Biochemist: The target is a DUF1858 domain-containing protein from Atopobiaceae: MGVSVDSKIKALAKNEAAADIICKYSPGFKTDPQMKMVYGLTLRKLASFPQAKELADHLDEIDAELKALGD

The starting antibody Fv, with VH and VL each numbered sequentially, is: VH: EVQLLESGGDLIQPGGSLRLSCAASGVDIEEYLWSWVRQAPGKGLEWVSIIYIDGDEDYADSVKGRFTISRDNSKNTLYLQMHSLRAEDTAVYYCARVDFLTGFDVWGKGTTVTVSS VL: DIVMTQSPSFLSASVGDRVTITCRASQGIHNYLAWYQQKPGKAPKLLIQAATTRPSGVPSRFSGSGSGTEFTLTISSLQPEDFATYYCQQNYGYTFTFGQGTKVEIK

Backbone model:
Amino acid sequence: MGVSVDSKIKALAKNEAAADIICKYSPGFKTDPQMKMVYGLTLRKLASFPQAKELADHLDEIDAELKALGD
Amino acid sequence: EVQLLESGGDLIQPGGSLRLSCAASGVDIEEYLWSWVRQAPGKGLEWVSIIYIDGDEDYADSVKGRFTISRDNSKNTLYLQMHSLRAEDTAVYYCARVDFLTGFDVWGKGTTVTVSS
Amino acid sequence: DIVMTQSPSFLSASVGDRVTITCRASQGIHNYLAWYQQKPGKAPKLLIQAATTRPSGVPSRFSGSGSGTEFTLTISSLQPEDFATYYCQQNYGYTFTFGQGTKVEIK
């Protein structure tokens, strides 16, 4: 099963290739303790918050890269 | 409107056990993070525990191994199970909603636990 | 744990005064800081989240500033209803520690 921006952030964090993709746009993704606060959300839901503008601006690019992992 | 109501506080002897409840309305508890915070008489606020959306838990060192946070989504209720109670656990206990913008934005009225011989 | 230290622990001021409360974190916490107001016998109320963001319903005389390790809550013109204890709280680490509180009394 592939991953996408509609995957739970916990699942993306445990998938090293997915986490590396997200880190390109959100450098703290793998190391920031605050990520535990959002593990139960999807990446798309997180990007809907104003504080996550960098993710939101790149969400389609991230989604394409994530989906490519499942090929 | 989100409302939180704590209950279960009581007078209890050292070594005893209590379970606190926090009934939520106006929100589905499974969609947010939830925390217990306590305040000893005349003292400041002390964070006790948090339950994450994915069901993971964290605890303050002062209560690890003695307290367990949990939730029952079907009853829309949070719990704090307390064991091996000590005099220093005497406090008003609040439950609070944790916003992902990292503020405790909704608080209950508190329930009082008194641990005394 | 990240230790939060507030200054001052107690202050007395007149209505209309500009009041400043500082909070220092023992390590960098970016902007993951909240401020709370607590009146006697009441639950705390969130005043500021993310160091600077004022939730809906909080009067505009309350403002937050700072990042990293040094944070400030400012009340631009103290009102009688602002008699309370104020707490900062870090929300960065795996524990969610509070400062010891600042009690504000109105002269």

Structural biologist: All structures and binding changes here are computed predictions, unconfirmed by measurement.

Biochemist: VH D54, in CDR-H2, forms a salt bridge with target K10 and rests against target Y39. How would you describe the impact of D54->G on binding?

Structural biologist: Strongly negative, the prediction says. The variant cannot be placed reliably on the target, so its contacts are unknown. Glycine removes the charge and may also loosen the loop. The starting design remains the current lead.

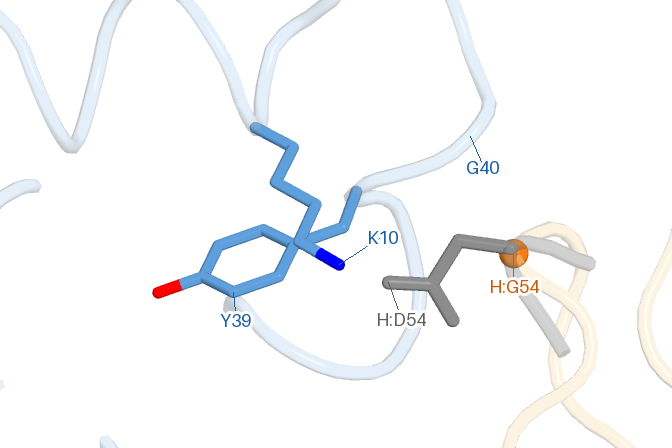
VH D54->G near target K10, Y39 and G40, with the old side chain gray, the new residue orange and the target blue. These views use one predicted model apiece and draw its polar contacts as dashes; the text follows the consensus of the predictions, so the two can differ.

Biochemist: VH L33, in CDR-H1, touches target M37. Is L33->P harmful or helpful?

Structural biologist: Helpful, as modelled, so this becomes the current lead. Proline keeps that contact, VH I50 and V98 join it around the methionine, and VL Y32 gains a hydrogen bond to target D32. The compact, rigid ring may let its neighbours settle closer.

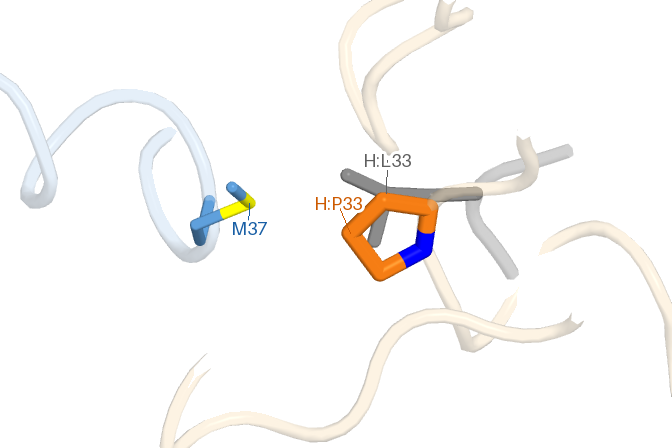
VH L33->P beside target M37.

Biochemist: VH Y52, in CDR-H2, lies against target K36 and M37. What happens to binding if we go with Y52->Q?

Structural biologist: It is predicted to weaken. Glutamine reaches both residues, but a flexible polar chain probably covers their greasy portions less well than a flat ring.

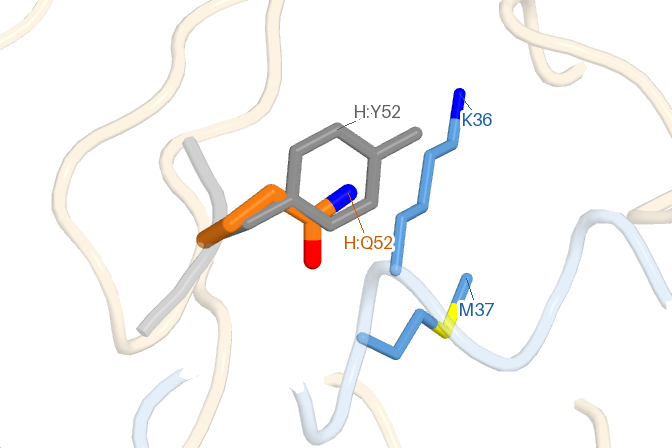
VH Y52->Q with target K36 and M37.

Biochemist: Back to VH D54, which pairs with target K10 and touches target Y39. What is the impact of D54->P?

Structural biologist: Negative, by prediction. Proline still meets target Y39, and VH D56 gains contact with target K36, but the K10 salt bridge disappears and VH L101 leaves target Q51. The missing charge is the likely cost.

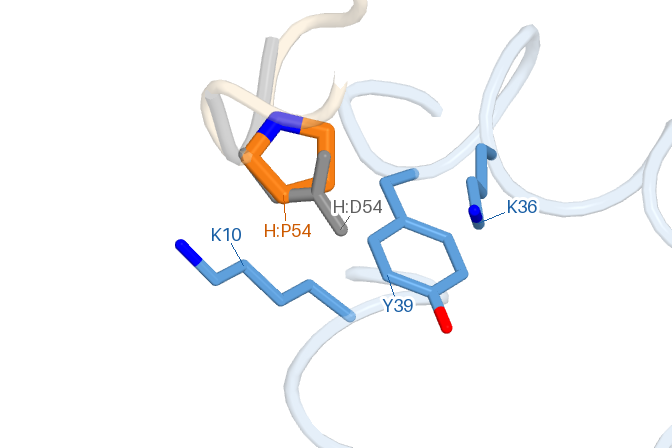
VH D54->P with target K10, K36 and Y39, the old binder laid onto the new pose.

Biochemist: VL Y32, in CDR-L1, hydrogen-bonds to target D32 and leans on it and target Q34. Is Y32->W harmful or helpful?

Structural biologist: Harmful, in the model. Tryptophan stays against target Q34 but loses target D32, and VL Y92 loses its backbone hydrogen bond to that glutamine. The larger ring may fit awkwardly here.

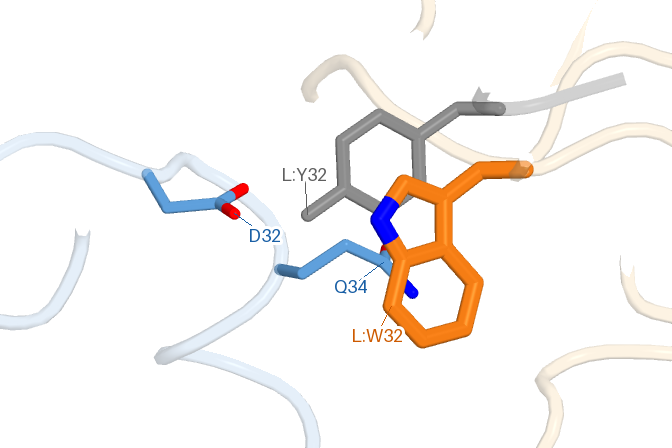
VL Y32->W with target D32 and Q34.

Biochemist: What happens if we go with VH Y52->L, replacing the ring against target K36 and M37?

Structural biologist: Predicted binding gets weaker. Leucine touches both, while VH D54 slips off target Y39. Hydrophobicity alone seems insufficient, which suggests that tyrosine's shape matters.

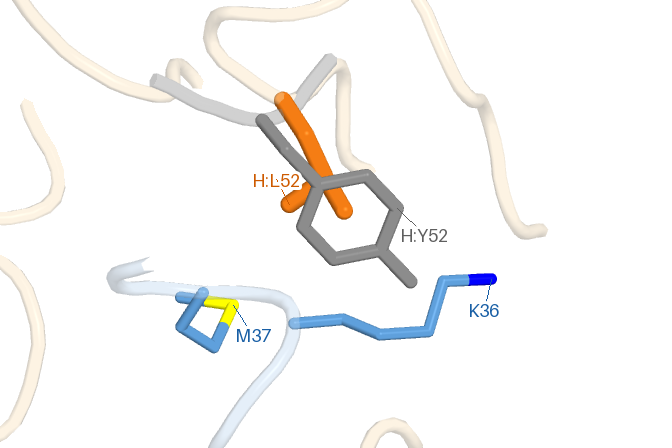
VH Y52->L with target K36 and M37.

Biochemist: VH P33 now sits against target M37. How would you describe the impact of P33->W?

Structural biologist: Negligible, as computed, so proline stays. Tryptophan touches the methionine and hydrogen-bonds to its backbone, but VH I50 and V98 lose hold of it, and VH F100 leaves target V38. The gains and losses plausibly cancel.

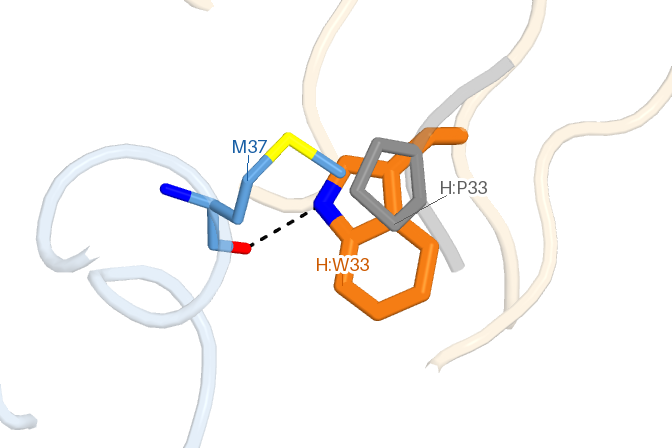
VH P33->W beside target M37.

Biochemist: VL Y94, in CDR-L3, contacts target P33 and K36. Is Y94->I harmful or helpful?

Structural biologist: Neither, the prediction suggests. Isoleucine only grazes target K36, and VH D54 loses contact with target Y39. This ring's contacts apparently contribute little.

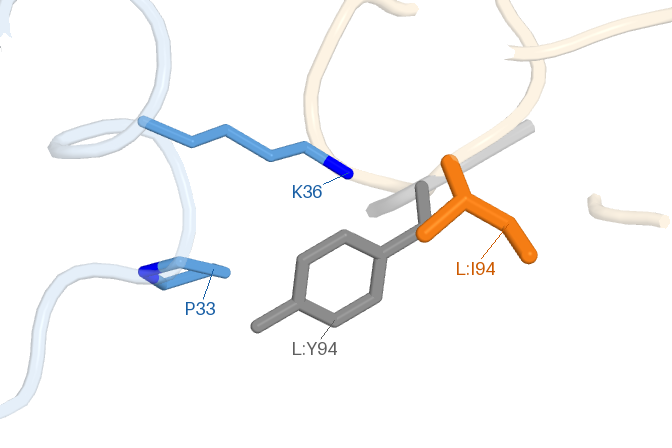
VL Y94->I with target P33 and K36.

Biochemist: VH L101, in CDR-H3, rests on target Q51. What happens to binding with L101->S?

Structural biologist: Nothing really; it is predicted to be roughly unchanged. Serine just brushes target Q51, and the backbone hydrogen bond between VL Y92 and target Q34 goes. A large hydrophobic side chain seems unnecessary here in the current lead.

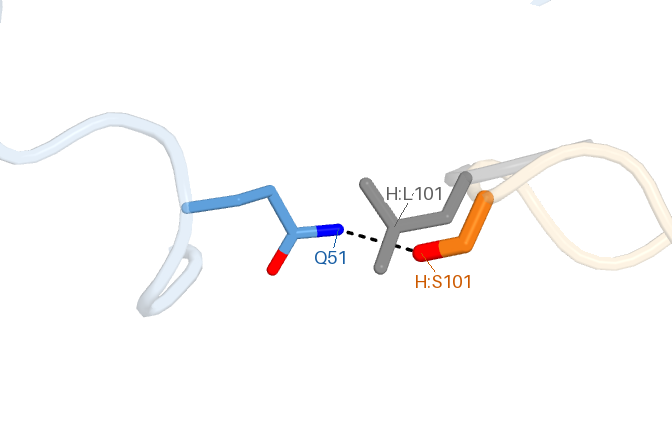
VH L101->S beside target Q51.

Biochemist: What is the impact of VL Y94->F, which removes the hydroxyl from the ring touching target P33 and K36?

Structural biologist: Negligible, by prediction. Phenylalanine preserves both contacts, though VH D54 comes away from target Y39. The hydroxyl looks dispensable, consistent with the isoleucine variant.

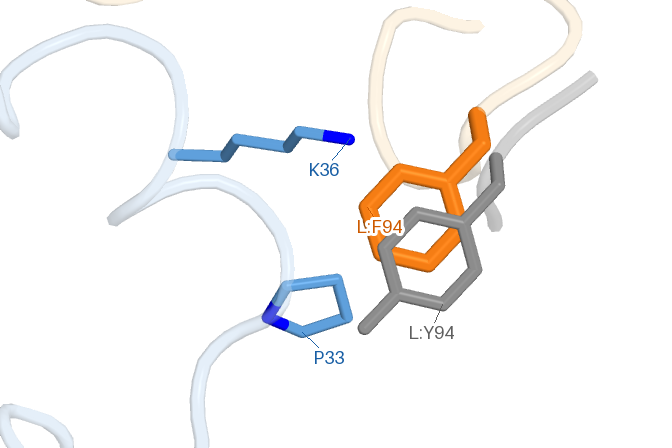
VL Y94->F with target P33 and K36.

Biochemist: VH D54->K reverses the charge of the residue that pairs with target K10 and touches target Y39. Harmful or helpful?

Structural biologist: Very harmful, as modelled. No dependable bound arrangement emerges, so repulsion from target K10 is only an inference. Still, glycine, proline and lysine all remove the acid, and all fare worse.

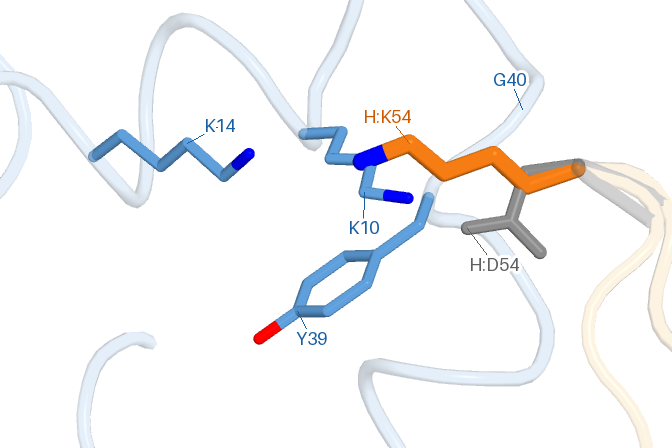
VH D54->K laid onto the earlier design's pose, with target K10, K14, Y39 and G40.

Biochemist: VH D58, in CDR-H2, makes a salt bridge with target K36. What happens if we go with D58->I?

Structural biologist: Binding is expected to weaken. Isoleucine finds no lasting contact, VL Y94 loses target K36, and VH D54 loses target Y39. The aspartate probably both attracts that lysine and positions it for other contacts.

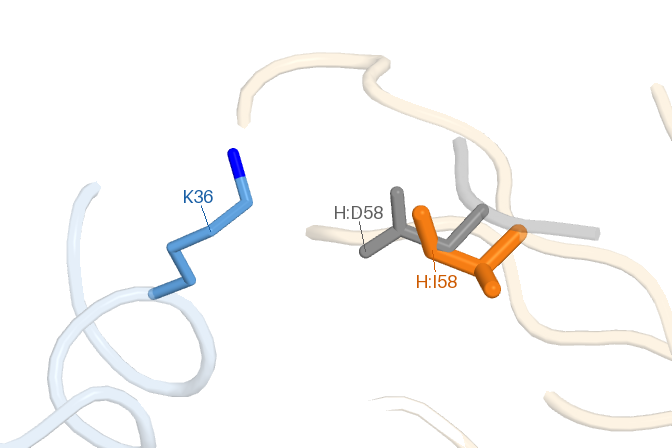
VH D58->I near target K36.

Biochemist: VL Y32 has its hydrogen bond to target D32 and its contact with target Q34. How would you describe the impact of Y32->N?

Structural biologist: Negligible, in the model. Asparagine gives up target D32 but touches and hydrogen-bonds to target Q34. That bond, which tryptophan lacks, may offset the losses, including VH D54 against target Y39, VH F100 against target V38, and VL Y92's backbone bond to target Q34.

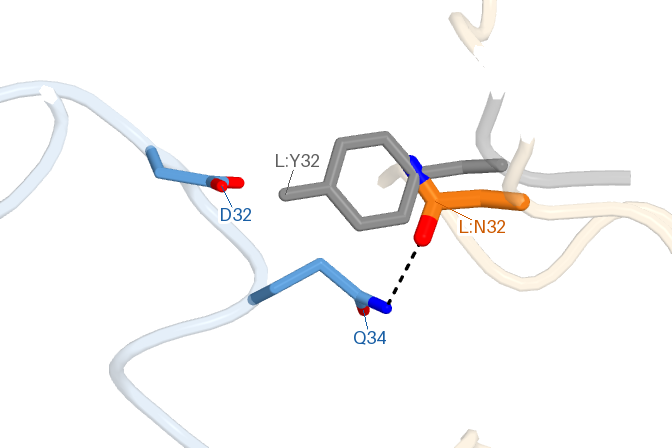
VL Y32->N with target D32 and Q34.

Biochemist: VH Y52->W enlarges the ring lying on target K36 and M37. Is that harmful or helpful?

Structural biologist: Harmful, the prediction indicates. Tryptophan keeps both contacts and VH D56 moves against target K36, but VH I50 and VL F96 lose target M37. The extra bulk may crowd them out. Tyrosine seems to fit better than glutamine, leucine or tryptophan.

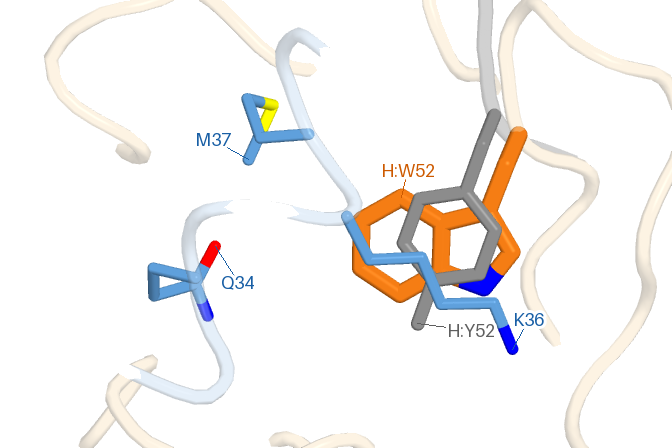
VH Y52->W with target Q34, K36 and M37.

Biochemist: VL G93, in CDR-L3, has a backbone hydrogen bond to target Q34. What happens to binding with G93->R?

Structural biologist: Little change is predicted. Arginine trades that bond for contact with target P33, while VL Y94 loses target P33 and K36. It looks like an even exchange.

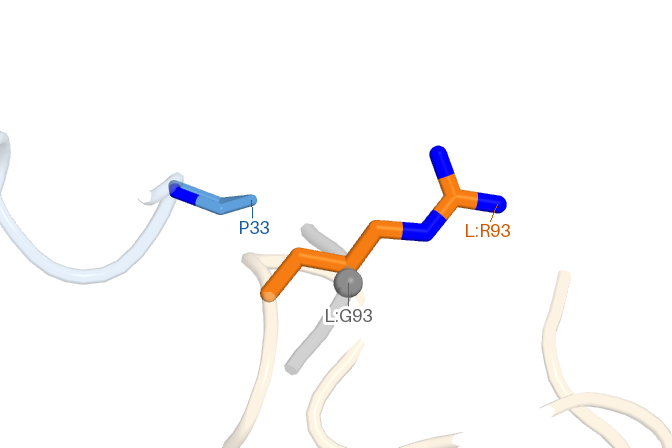
VL G93->R beside target P33.

Biochemist: And the impact of VL G93->K, at that same glycine bonded to target Q34?

Structural biologist: Negligible, as computed. Lysine likewise meets target P33, and VL Y94 loses the same contacts. There seems to be room for a long positive side chain, but no reward.

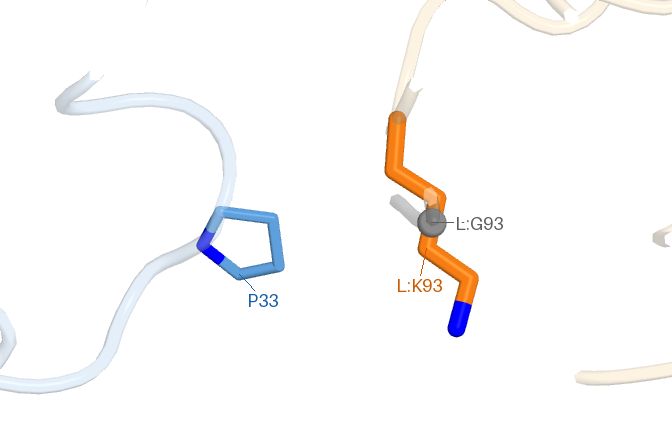
VL G93->K beside target P33.

Biochemist: VH I50, in CDR-H2, touches target M37 in the current lead. Is I50->T harmful or helpful?

Structural biologist: Harmful, by prediction. Threonine makes no consistent contact with the target. Being shorter and more polar, it probably leaves a gap in the hydrophobic lining around the methionine.

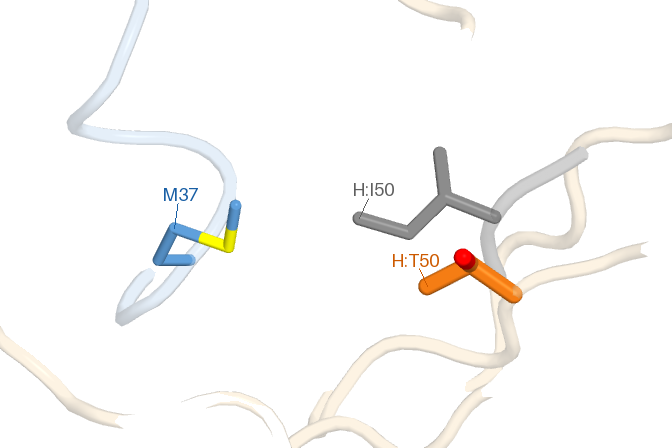
VH I50->T near target M37.

Biochemist: VH T102, in CDR-H3, contacts target Q34 and M37. What happens if we go with T102->V?

Structural biologist: Predicted binding improves greatly, making this the current lead. Valine itself merely skims target Q51, so its own contacts don't explain the gain. Nearby, VH F100 leaves target F49 and picks up target Q34 and M35. VH D56 also settles against target K36, while VL Y92 loses its backbone bond to target Q34. Swapping a hydroxyl for a methyl may reshape the loop and seat the phenylalanine better.

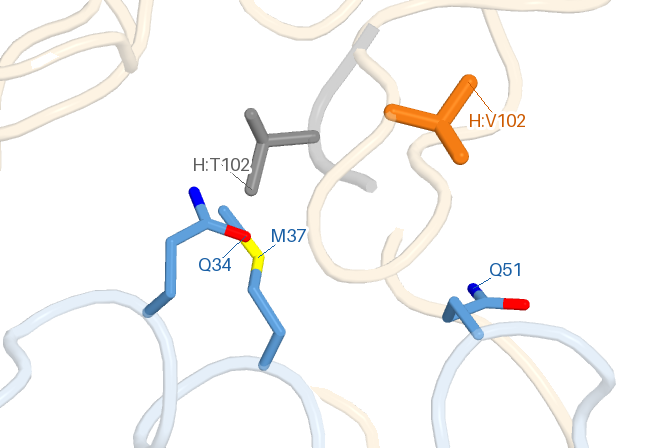
VH T102->V with target Q34, M37 and Q51.

Biochemist: Which design comes out best overall?

Structural biologist: VH L33->P + T102->V, predicted to bind far better than the start, with a confidently modelled interface: VH: EVQLLESGGDLIQPGGSLRLSCAASGVDIEEYPWSWVRQAPGKGLEWVSIIYIDGDEDYADSVKGRFTISRDNSKNTLYLQMHSLRAEDTAVYYCARVDFLVGFDVWGKGTTVTVSS VL: DIVMTQSPSFLSASVGDRVTITCRASQGIHNYLAWYQQKPGKAPKLLIQAATTRPSGVPSRFSGSGSGTEFTLTISSLQPEDFATYYCQQNYGYTFTFGQGTKVEIK

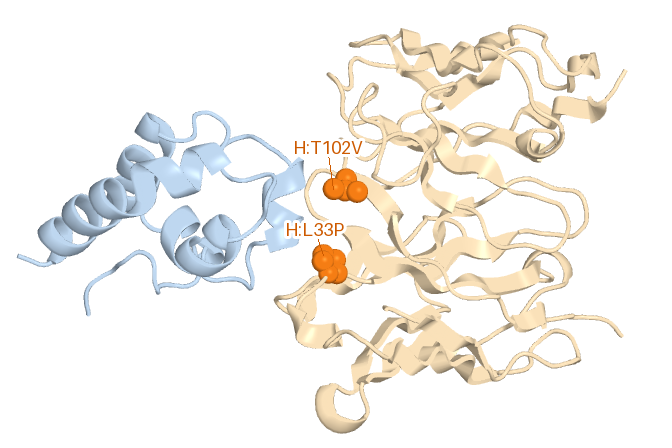
The whole final complex, target pale blue and binder pale orange, with side chains that differ from the start as orange spheres.

Biochemist: So what does this target want from a binder?

Structural biologist: The predictions favor a snug hydrophobic pocket for target M37, built from VH P33, I50, Y52, V98 and F100 with VL F96. They favor acids facing the target's lysines: VH D54 for K10, and VH D56 and D58 for K36, though D56 is not tested by mutation. In CDR-H3 they prefer valine at VH 102, with VH F100 spread across target Q34, M35, M37, V38 and L46. Target Q34 also takes backbone hydrogen bonds from VH L101 and VL N91, and VL 32 suits tyrosine or asparagine, each hydrogen-bonding to the target.

They argue against removing the acids at VH 54 or 58, replacing VH Y52, making VH 50 small and polar, or putting tryptophan at VL 32. VL 93, VL 94 and VH 101 tolerate the mutations tried without predicted benefit, although those comparisons all have threonine at VH 102.